Client: My target is a TerB family tellurite resistance protein from Flavobacteriia, possibly a single domain of it: MKDYKTNWTKDEFKAYLLIYCANADFDESKEEKTFIKSHTTIENFDDIQREFDEDSDFTSIQKIQWSLNNHGYTESETEVLLQDIKDLFVSDHHYTLLERNIYTVLKRLFKS

The starting binder is a 64-residue minibinder: PSEEELKKAYKERFEEAKTFLKMYLEAGFSEEEAKKHLRRAVIISAYPSQIEDILNDVYREVLN

Folding the sequences together gives this model.
Amino acid sequence: MKDYKTNWTKDEFKAYLLIYCANADFDESKEEKTFIKSHTTIENFDDIQREFDEDSDFTSIQKIQWSLNNHGYTESETEVLLQDIKDLFVSDHHYTLLERNIYTVLKRLFKS
Amino acid sequence: PSEEELKKAYKERFEEAKTFLKMYLEAGFSEEEAKKHLRRAVIISAYPSQIEDILNDVYREVLN
Repeated sequence: MKDYKTNWTKDEFKAYLLIYCANADFDESKEEKTFIKSHTTIENFDDIQREFDEDSDFTSIQKIQWSLNNHGYTESETEVLLQDIKDLFVSDHHYTLLERNIYTVLKRLFKS
Repeated sequence: PSEEELKKAYKERFEEAKTFLKMYLEAGFSEEEAKKHLRRAVIISAYPSQIEDILNDVYREVLN
């Protein structure tokens, strides 16, 4: 069985999660990168981006799920993460069908 | 999870996935693009053991 454990700090996890969301349509924009950098306090953004680029969708979600459990996010902390994701999705003035559907299923994952 | 939880989850994720696929096709995505986007949504939402079965069942029902 594959091990999807991560060694991310909370800020690295947040950066990874937002990068994952920014690629909902497989095209991460400059505006989205700026948003992510301004909403995280990490010095290794390029390393996190590179890790994401190498991961499959399945691997990414497994890592995200493991990290959510490992960091012990409270209900209020998950609400903040979800709001950041929604703000990211609207950052280019669009909240597309794809992004709405992804947000819906991510919301369910975070509440599980 | 119990057998009953797995059965319920399968039905719910299958119905949601059918809805998503139909929405993508109606919006003008090609089948190839629609499948790619659907796979991402199902990976997020379904138990890992059920992902491929859900996708194949949805493809069979919606795409023939």

Where does it sit?

Consultant: On a largely helical surface. The target offers hydrophobic Y20, F58, I61, L97, L98, I102, V105, L106 and L109, polar N23, Q62 and N101, charged D57 and R108, and loop residues A24 and F26. All structures and binding effects here are computed estimates, with no experiment behind them.

Client: What does A27->E do, in the binder's first helix?

Consultant: Predicted affinity increases. Alanine hardly reaches target L97, whereas glutamate rests against it, probably using the hydrocarbon part of its longer side chain. This variant becomes the running best.

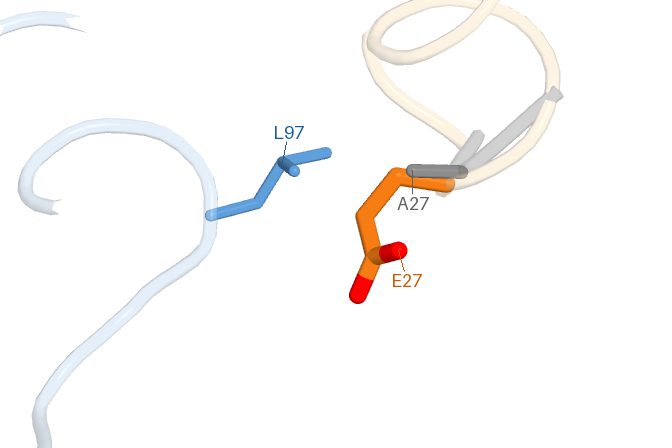
A27->E beside target L97, with the old side chain gray, the new one orange and target residues blue. Only one of the repeated predictions is pictured each time, with dashes for its possible hydrogen bonds; only those that persist from model to model count as bonds in the text.

Client: And Y24->F, in the same helix?

Consultant: Predicted affinity decreases sharply. Tyrosine lies against target L97 and L98 and hydrogen-bonds to N101. Phenylalanine touches L98 and N101 but has no hydroxyl, which suggests that the hydrogen bond matters. Y24 stays.

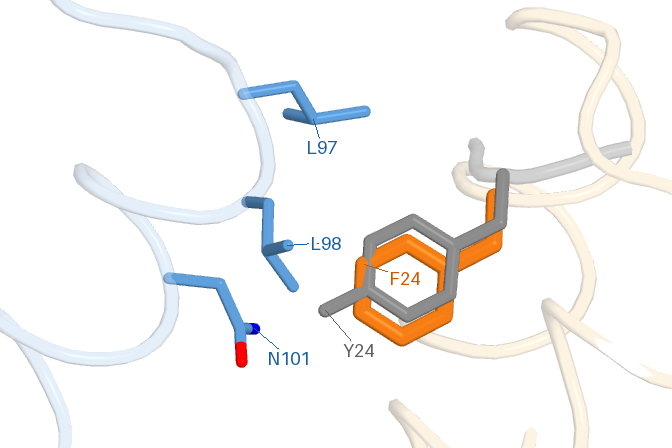
Y24->F with target L97, L98 and N101.

Client: What about R13->V + F20->L, also in helix 1?

Consultant: That variant is expected to be a much weaker binder. In the running best, R13 touches target R108 despite their like charges, and F20 covers target N101 and V105. The variant has no reliable pose, and neither edit can be blamed individually. Both are dropped.

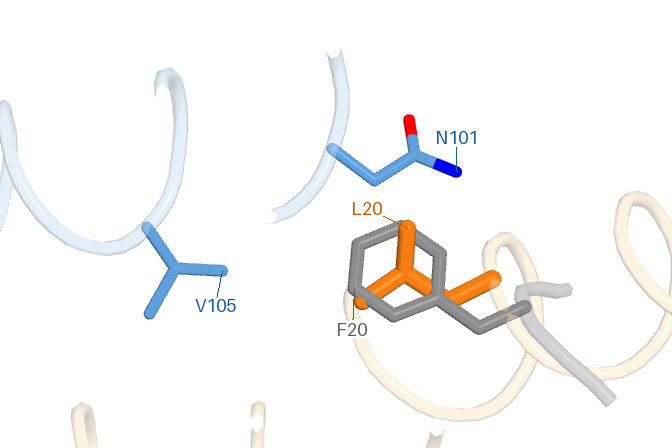
F20->L with target N101 and V105.

Client: How does K36->R + I51->L fare, in helices 2 and 3?

Consultant: The pair is predicted to be tolerated, without a gain. Arginine leans on target F26 as lysine does, while leucine loses isoleucine's steady contact with target F58. The running best is unchanged.

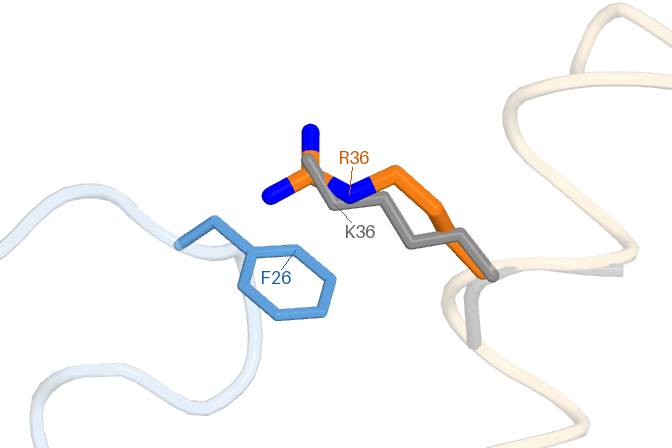
K36->R next to target F26.

Client: And F20->N?

Consultant: It is predicted to be severely damaging. A small polar amide replaces the ring covering target N101 and V105, and no dependable pose emerges. The binder probably needs that broad nonpolar surface, so F20 stays.

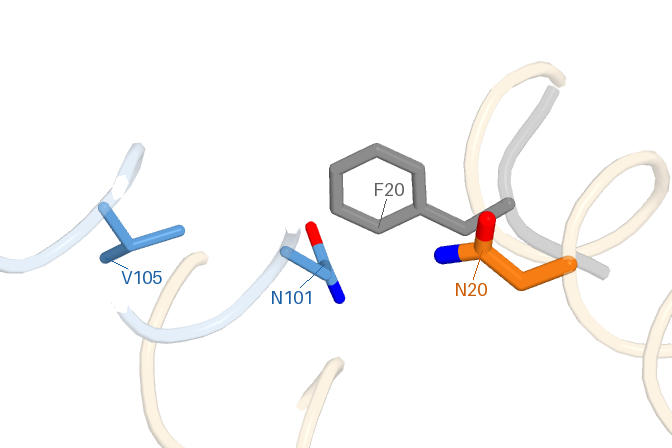
F20->N with target N101 and V105.

Client: What happens with A41->E, in helix 2?

Consultant: Predicted affinity decreases. Alanine just grazes target I102 and V105. Glutamate reaches I102, but binder I44 loses its own contact there. A carboxylate is likely a poor match for such greasy surroundings, and the edit is discarded.

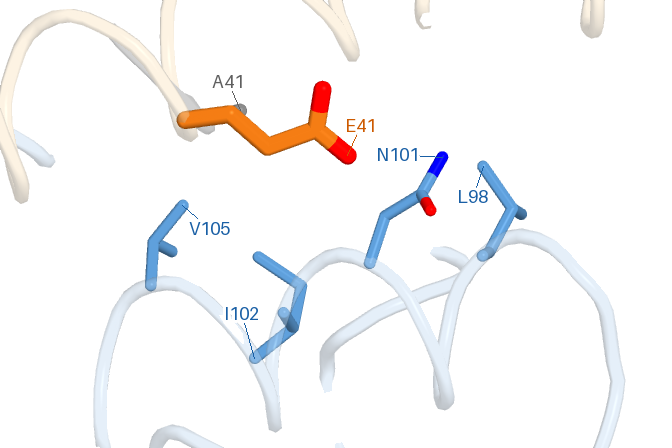
A41->E among target L98, N101, I102 and V105.

Client: What about Y24->D?

Consultant: This is expected to be a far weaker binder, with no trustworthy pose. Aspartate can accept hydrogen bonds, but it is presumably too short and too charged to replace a ring lying on target L97 and L98 and bonding to N101. Tyrosine remains.

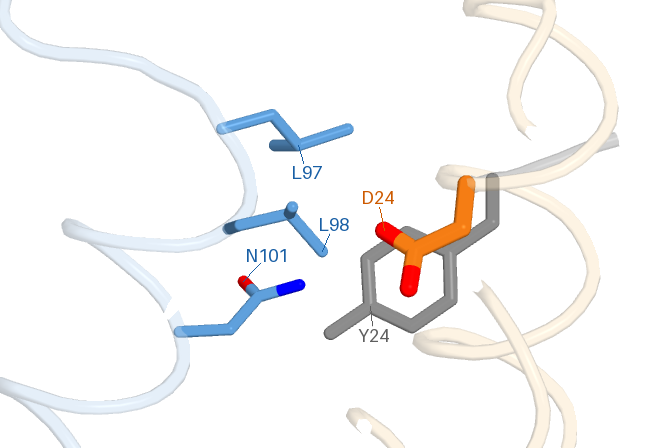
Y24->D with target L97, L98 and N101.

Client: And R13->Y + E27->Y?

Consultant: Together they are predicted to be highly damaging. R13 on target R108 and E27 on target L97 both give way to bulky rings. Without a credible pose, the contacts cannot tell us which is responsible. Neither is kept.

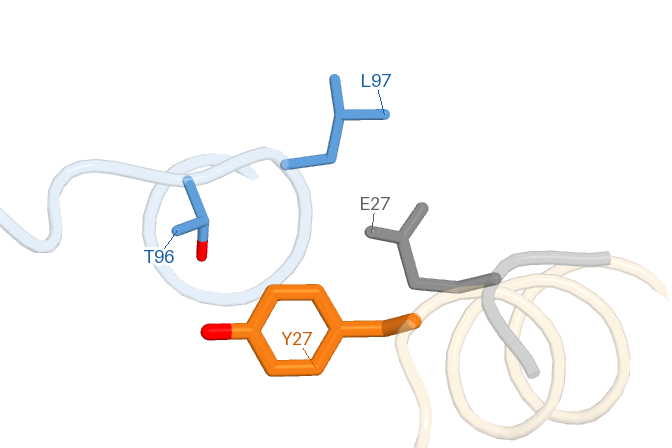
E27->Y near target T96 and L97.

Client: How about Y24->L?

Consultant: Predicted affinity decreases steeply, and the pose becomes uncertain. Leucine could suit target L97 and L98 chemically, but cannot hydrogen-bond to N101. Taken with phenylalanine and aspartate, this suggests the position needs both ring and hydroxyl, so Y24 is retained.

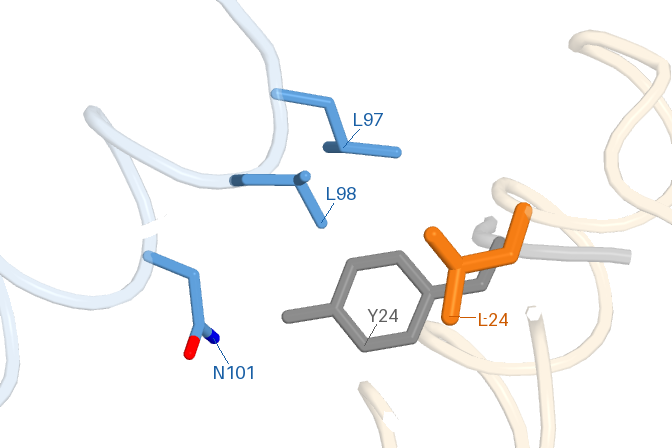
Y24->L with target L97, L98 and N101.

Client: What does I43->F do, in helix 2?

Consultant: It is expected to make a weaker binder. Isoleucine touches target D57, F58 and I61, and phenylalanine keeps only the latter two. Binder I44 also loses target I102, while binder P48 and I51 lose F58. The larger ring may push its neighbors away, and isoleucine stays.

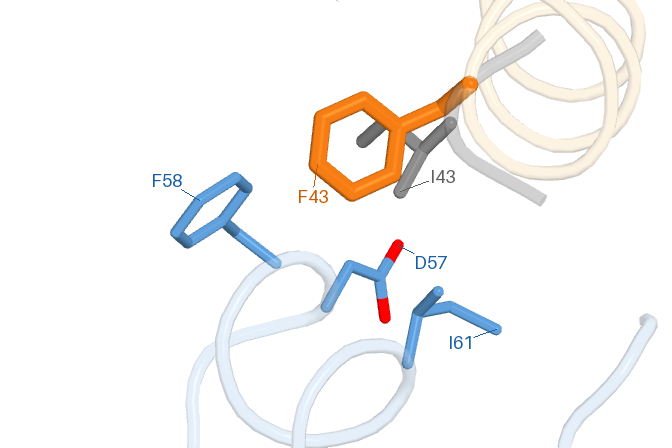
I43->F with target D57, F58 and I61.

Client: And next door, I44->Y?

Consultant: Predicted affinity decreases greatly. Isoleucine nestles among target Y20, I61, I102, V105 and L106. Tyrosine gains a hydrogen bond to Y20 and contact with D57, but gives up V105 and L106. Binder R40 shifts from I102 toward D57, and binder I43 loses I61. The pocket seems to prefer a compact aliphatic group, so I44 remains.

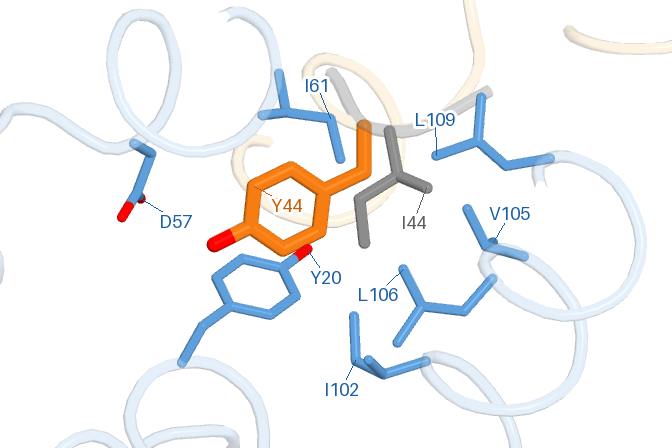
I44->Y among target Y20, D57, I61, I102, V105, L106 and L109.

Client: What about K35->M + A41->M, both in helix 2?

Consultant: The pair is predicted to be advantageous and becomes the running best. Position 35 makes no steady target contact with either residue. M41 settles against target N101, I102 and V105, where alanine has little reach, although binder R40 and I44 lose I102 and binder R13 loses R108. Filling that space is a plausible explanation, but the two edits are not separated.

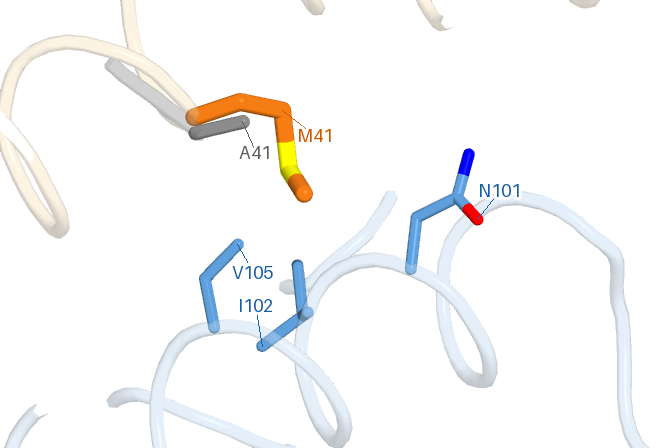
A41->M with target N101, I102 and V105.

Client: How does Y24->F behave in this background?

Consultant: It is again expected to be a much weaker binder, this time without a reliable pose. Tyrosine still lies on target L97 and L98, and its hydrogen bond to N101 apparently remains necessary. The edit is dropped.

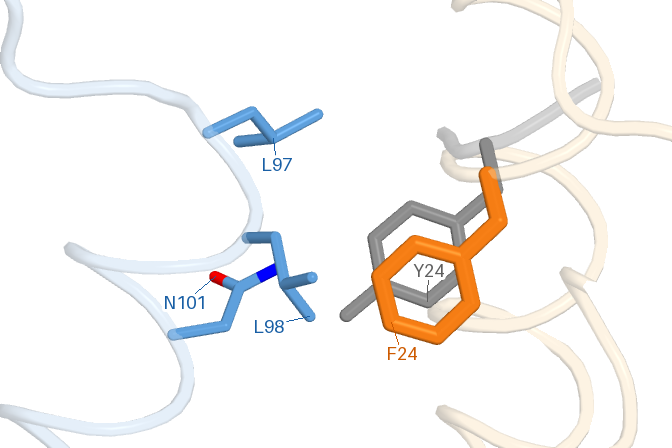
Y24->F with target L97, L98 and N101.

Client: And R40->Y, in helix 2?

Consultant: That edit is predicted to be very damaging. Arginine rests on target F26, hydrogen-bonds to the backbone of N23 and forms a salt bridge with D57. Tyrosine cannot supply the positive charge, which may be why no convincing pose appears. R40 stays.

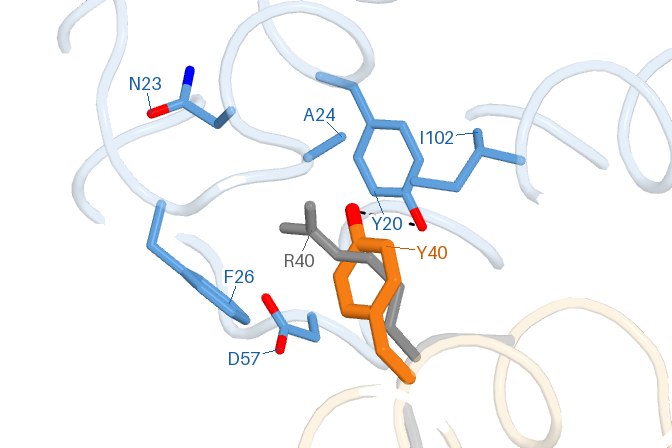
R40->Y among target Y20, N23, A24, F26, D57 and I102.

Client: What of E16->I + R40->K, in helices 1 and 2?

Consultant: Predicted affinity decreases drastically, with no dependable pose. Isoleucine cannot make E16's salt bridge to target R108. Lysine keeps the charge, but may not span target D57 and the N23 backbone as arginine does. Either edit could be responsible, and neither carries forward.

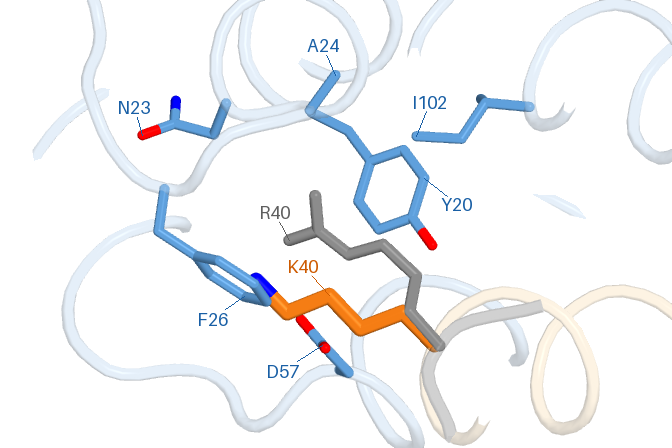
R40->K, with the variant overlaid on the earlier design's pose, among target Y20, N23, A24, F26, D57 and I102.

Client: And F29->T, in the loop after helix 1?

Consultant: The variant is expected to be a considerably weaker binder. Phenylalanine lies against target L98, while threonine makes no lasting target contact. It is probably too small and polar to cover that leucine, so F29 is kept.

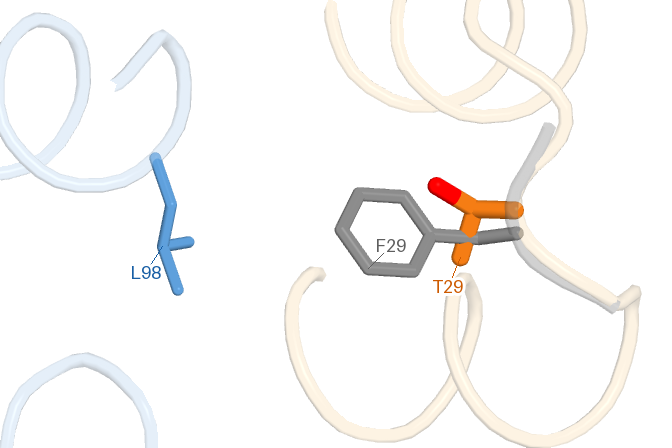
F29->T beside target L98.

Client: What does E27->L do?

Consultant: It is predicted to be strongly damaging, leaving no credible pose. Glutamate touches target L97, and leucine would seem a natural partner there, so the contacts do not explain this result. E27 stays.

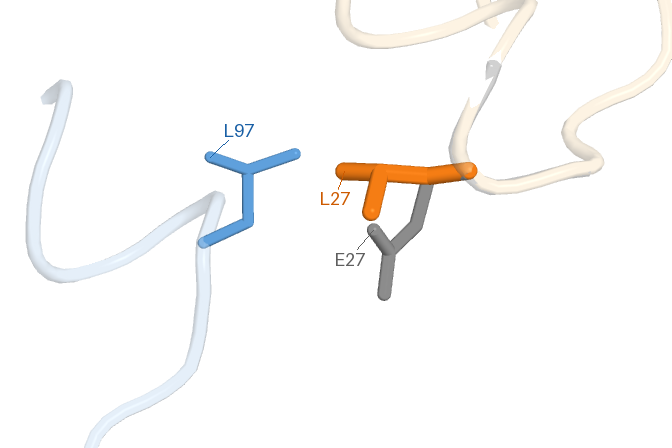
E27->L near target L97, with the variant overlaid on the earlier design's pose.

Client: And M41->L?

Consultant: Predicted affinity increases substantially, making this the running best. Leucine keeps methionine's contacts with target N101 and I102 and gives up V105, while binder I44 gains target L109. The shorter, branched side chain may fit more snugly and let I44 settle into its pocket.

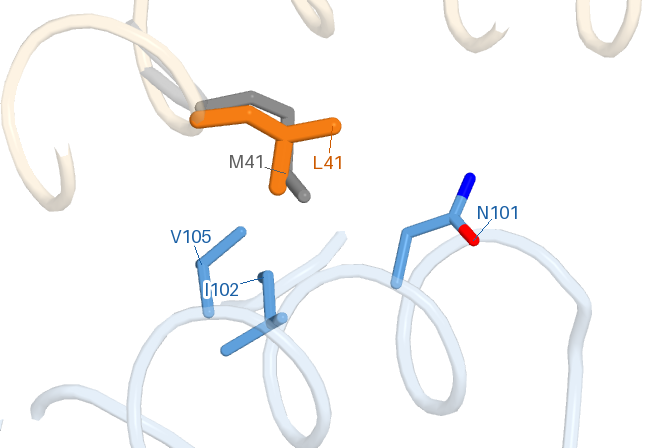
M41->L with target N101, I102 and V105.

Client: What about K8->E + I43->E, in helices 1 and 2?

Consultant: Predicted affinity is essentially unchanged. Position 8 has no steady target contact either way. E43 keeps target F58, loses I61 and sits near the like-charged D57. Binder I44 gains a backbone hydrogen bond to target Q65 but loses L109, and binder S45 loses V105. These shifts may offset one another, and the pair is not adopted.

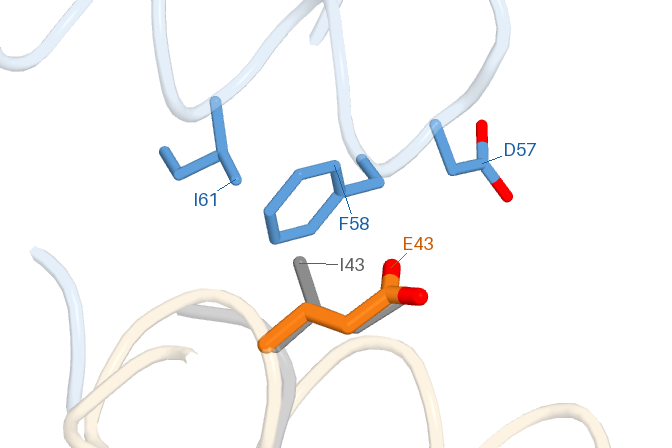
I43->E with target D57, F58 and I61.

Client: Which design is the best overall?

Consultant: The one carrying A27->E + K35->M + A41->L. It is expected to be a much stronger binder than the start, and its interface is modeled with confidence: PSEEELKKAYKERFEEAKTFLKMYLEEGFSEEEAMKHLRRLVIISAYPSQIEDILNDVYREVLN

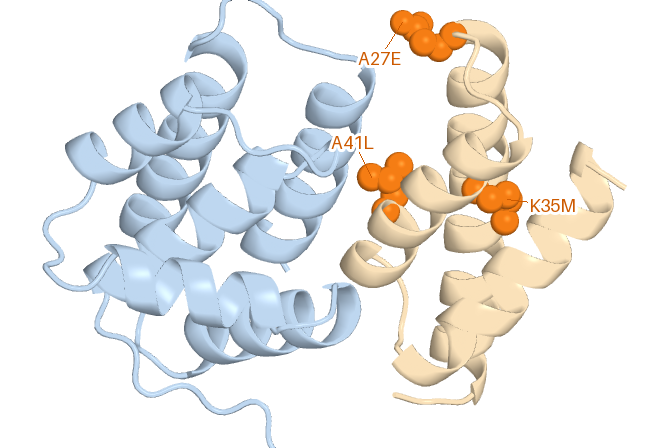
The final complex, with the target pale blue, the binder pale orange and side chains that differ from the start as orange spheres.

Client: So what does this target want from a binder?

Consultant: The predictions favor hydrophobic coverage with a few precise polar contacts. On the binder, that means tyrosine at 24 to cover target L97 and L98 and bond to N101, phenylalanine at 20 over N101 and V105, and phenylalanine at 29 on L98. Arginine at 40 links target D57 with the N23 backbone. Leucine at 41 fits against target N101 and I102, and isoleucine at 44 fills the pocket beside them. Glutamate is favored at 27, beside target L97. Binder E16 pairs with target R108, though its contribution is never isolated.

The predictions argue against removing the hydroxyl at 24, small polar residues at 20 or 29, leucine at 27, a negative charge at 41, and aromatic rings at 40, 43 or 44.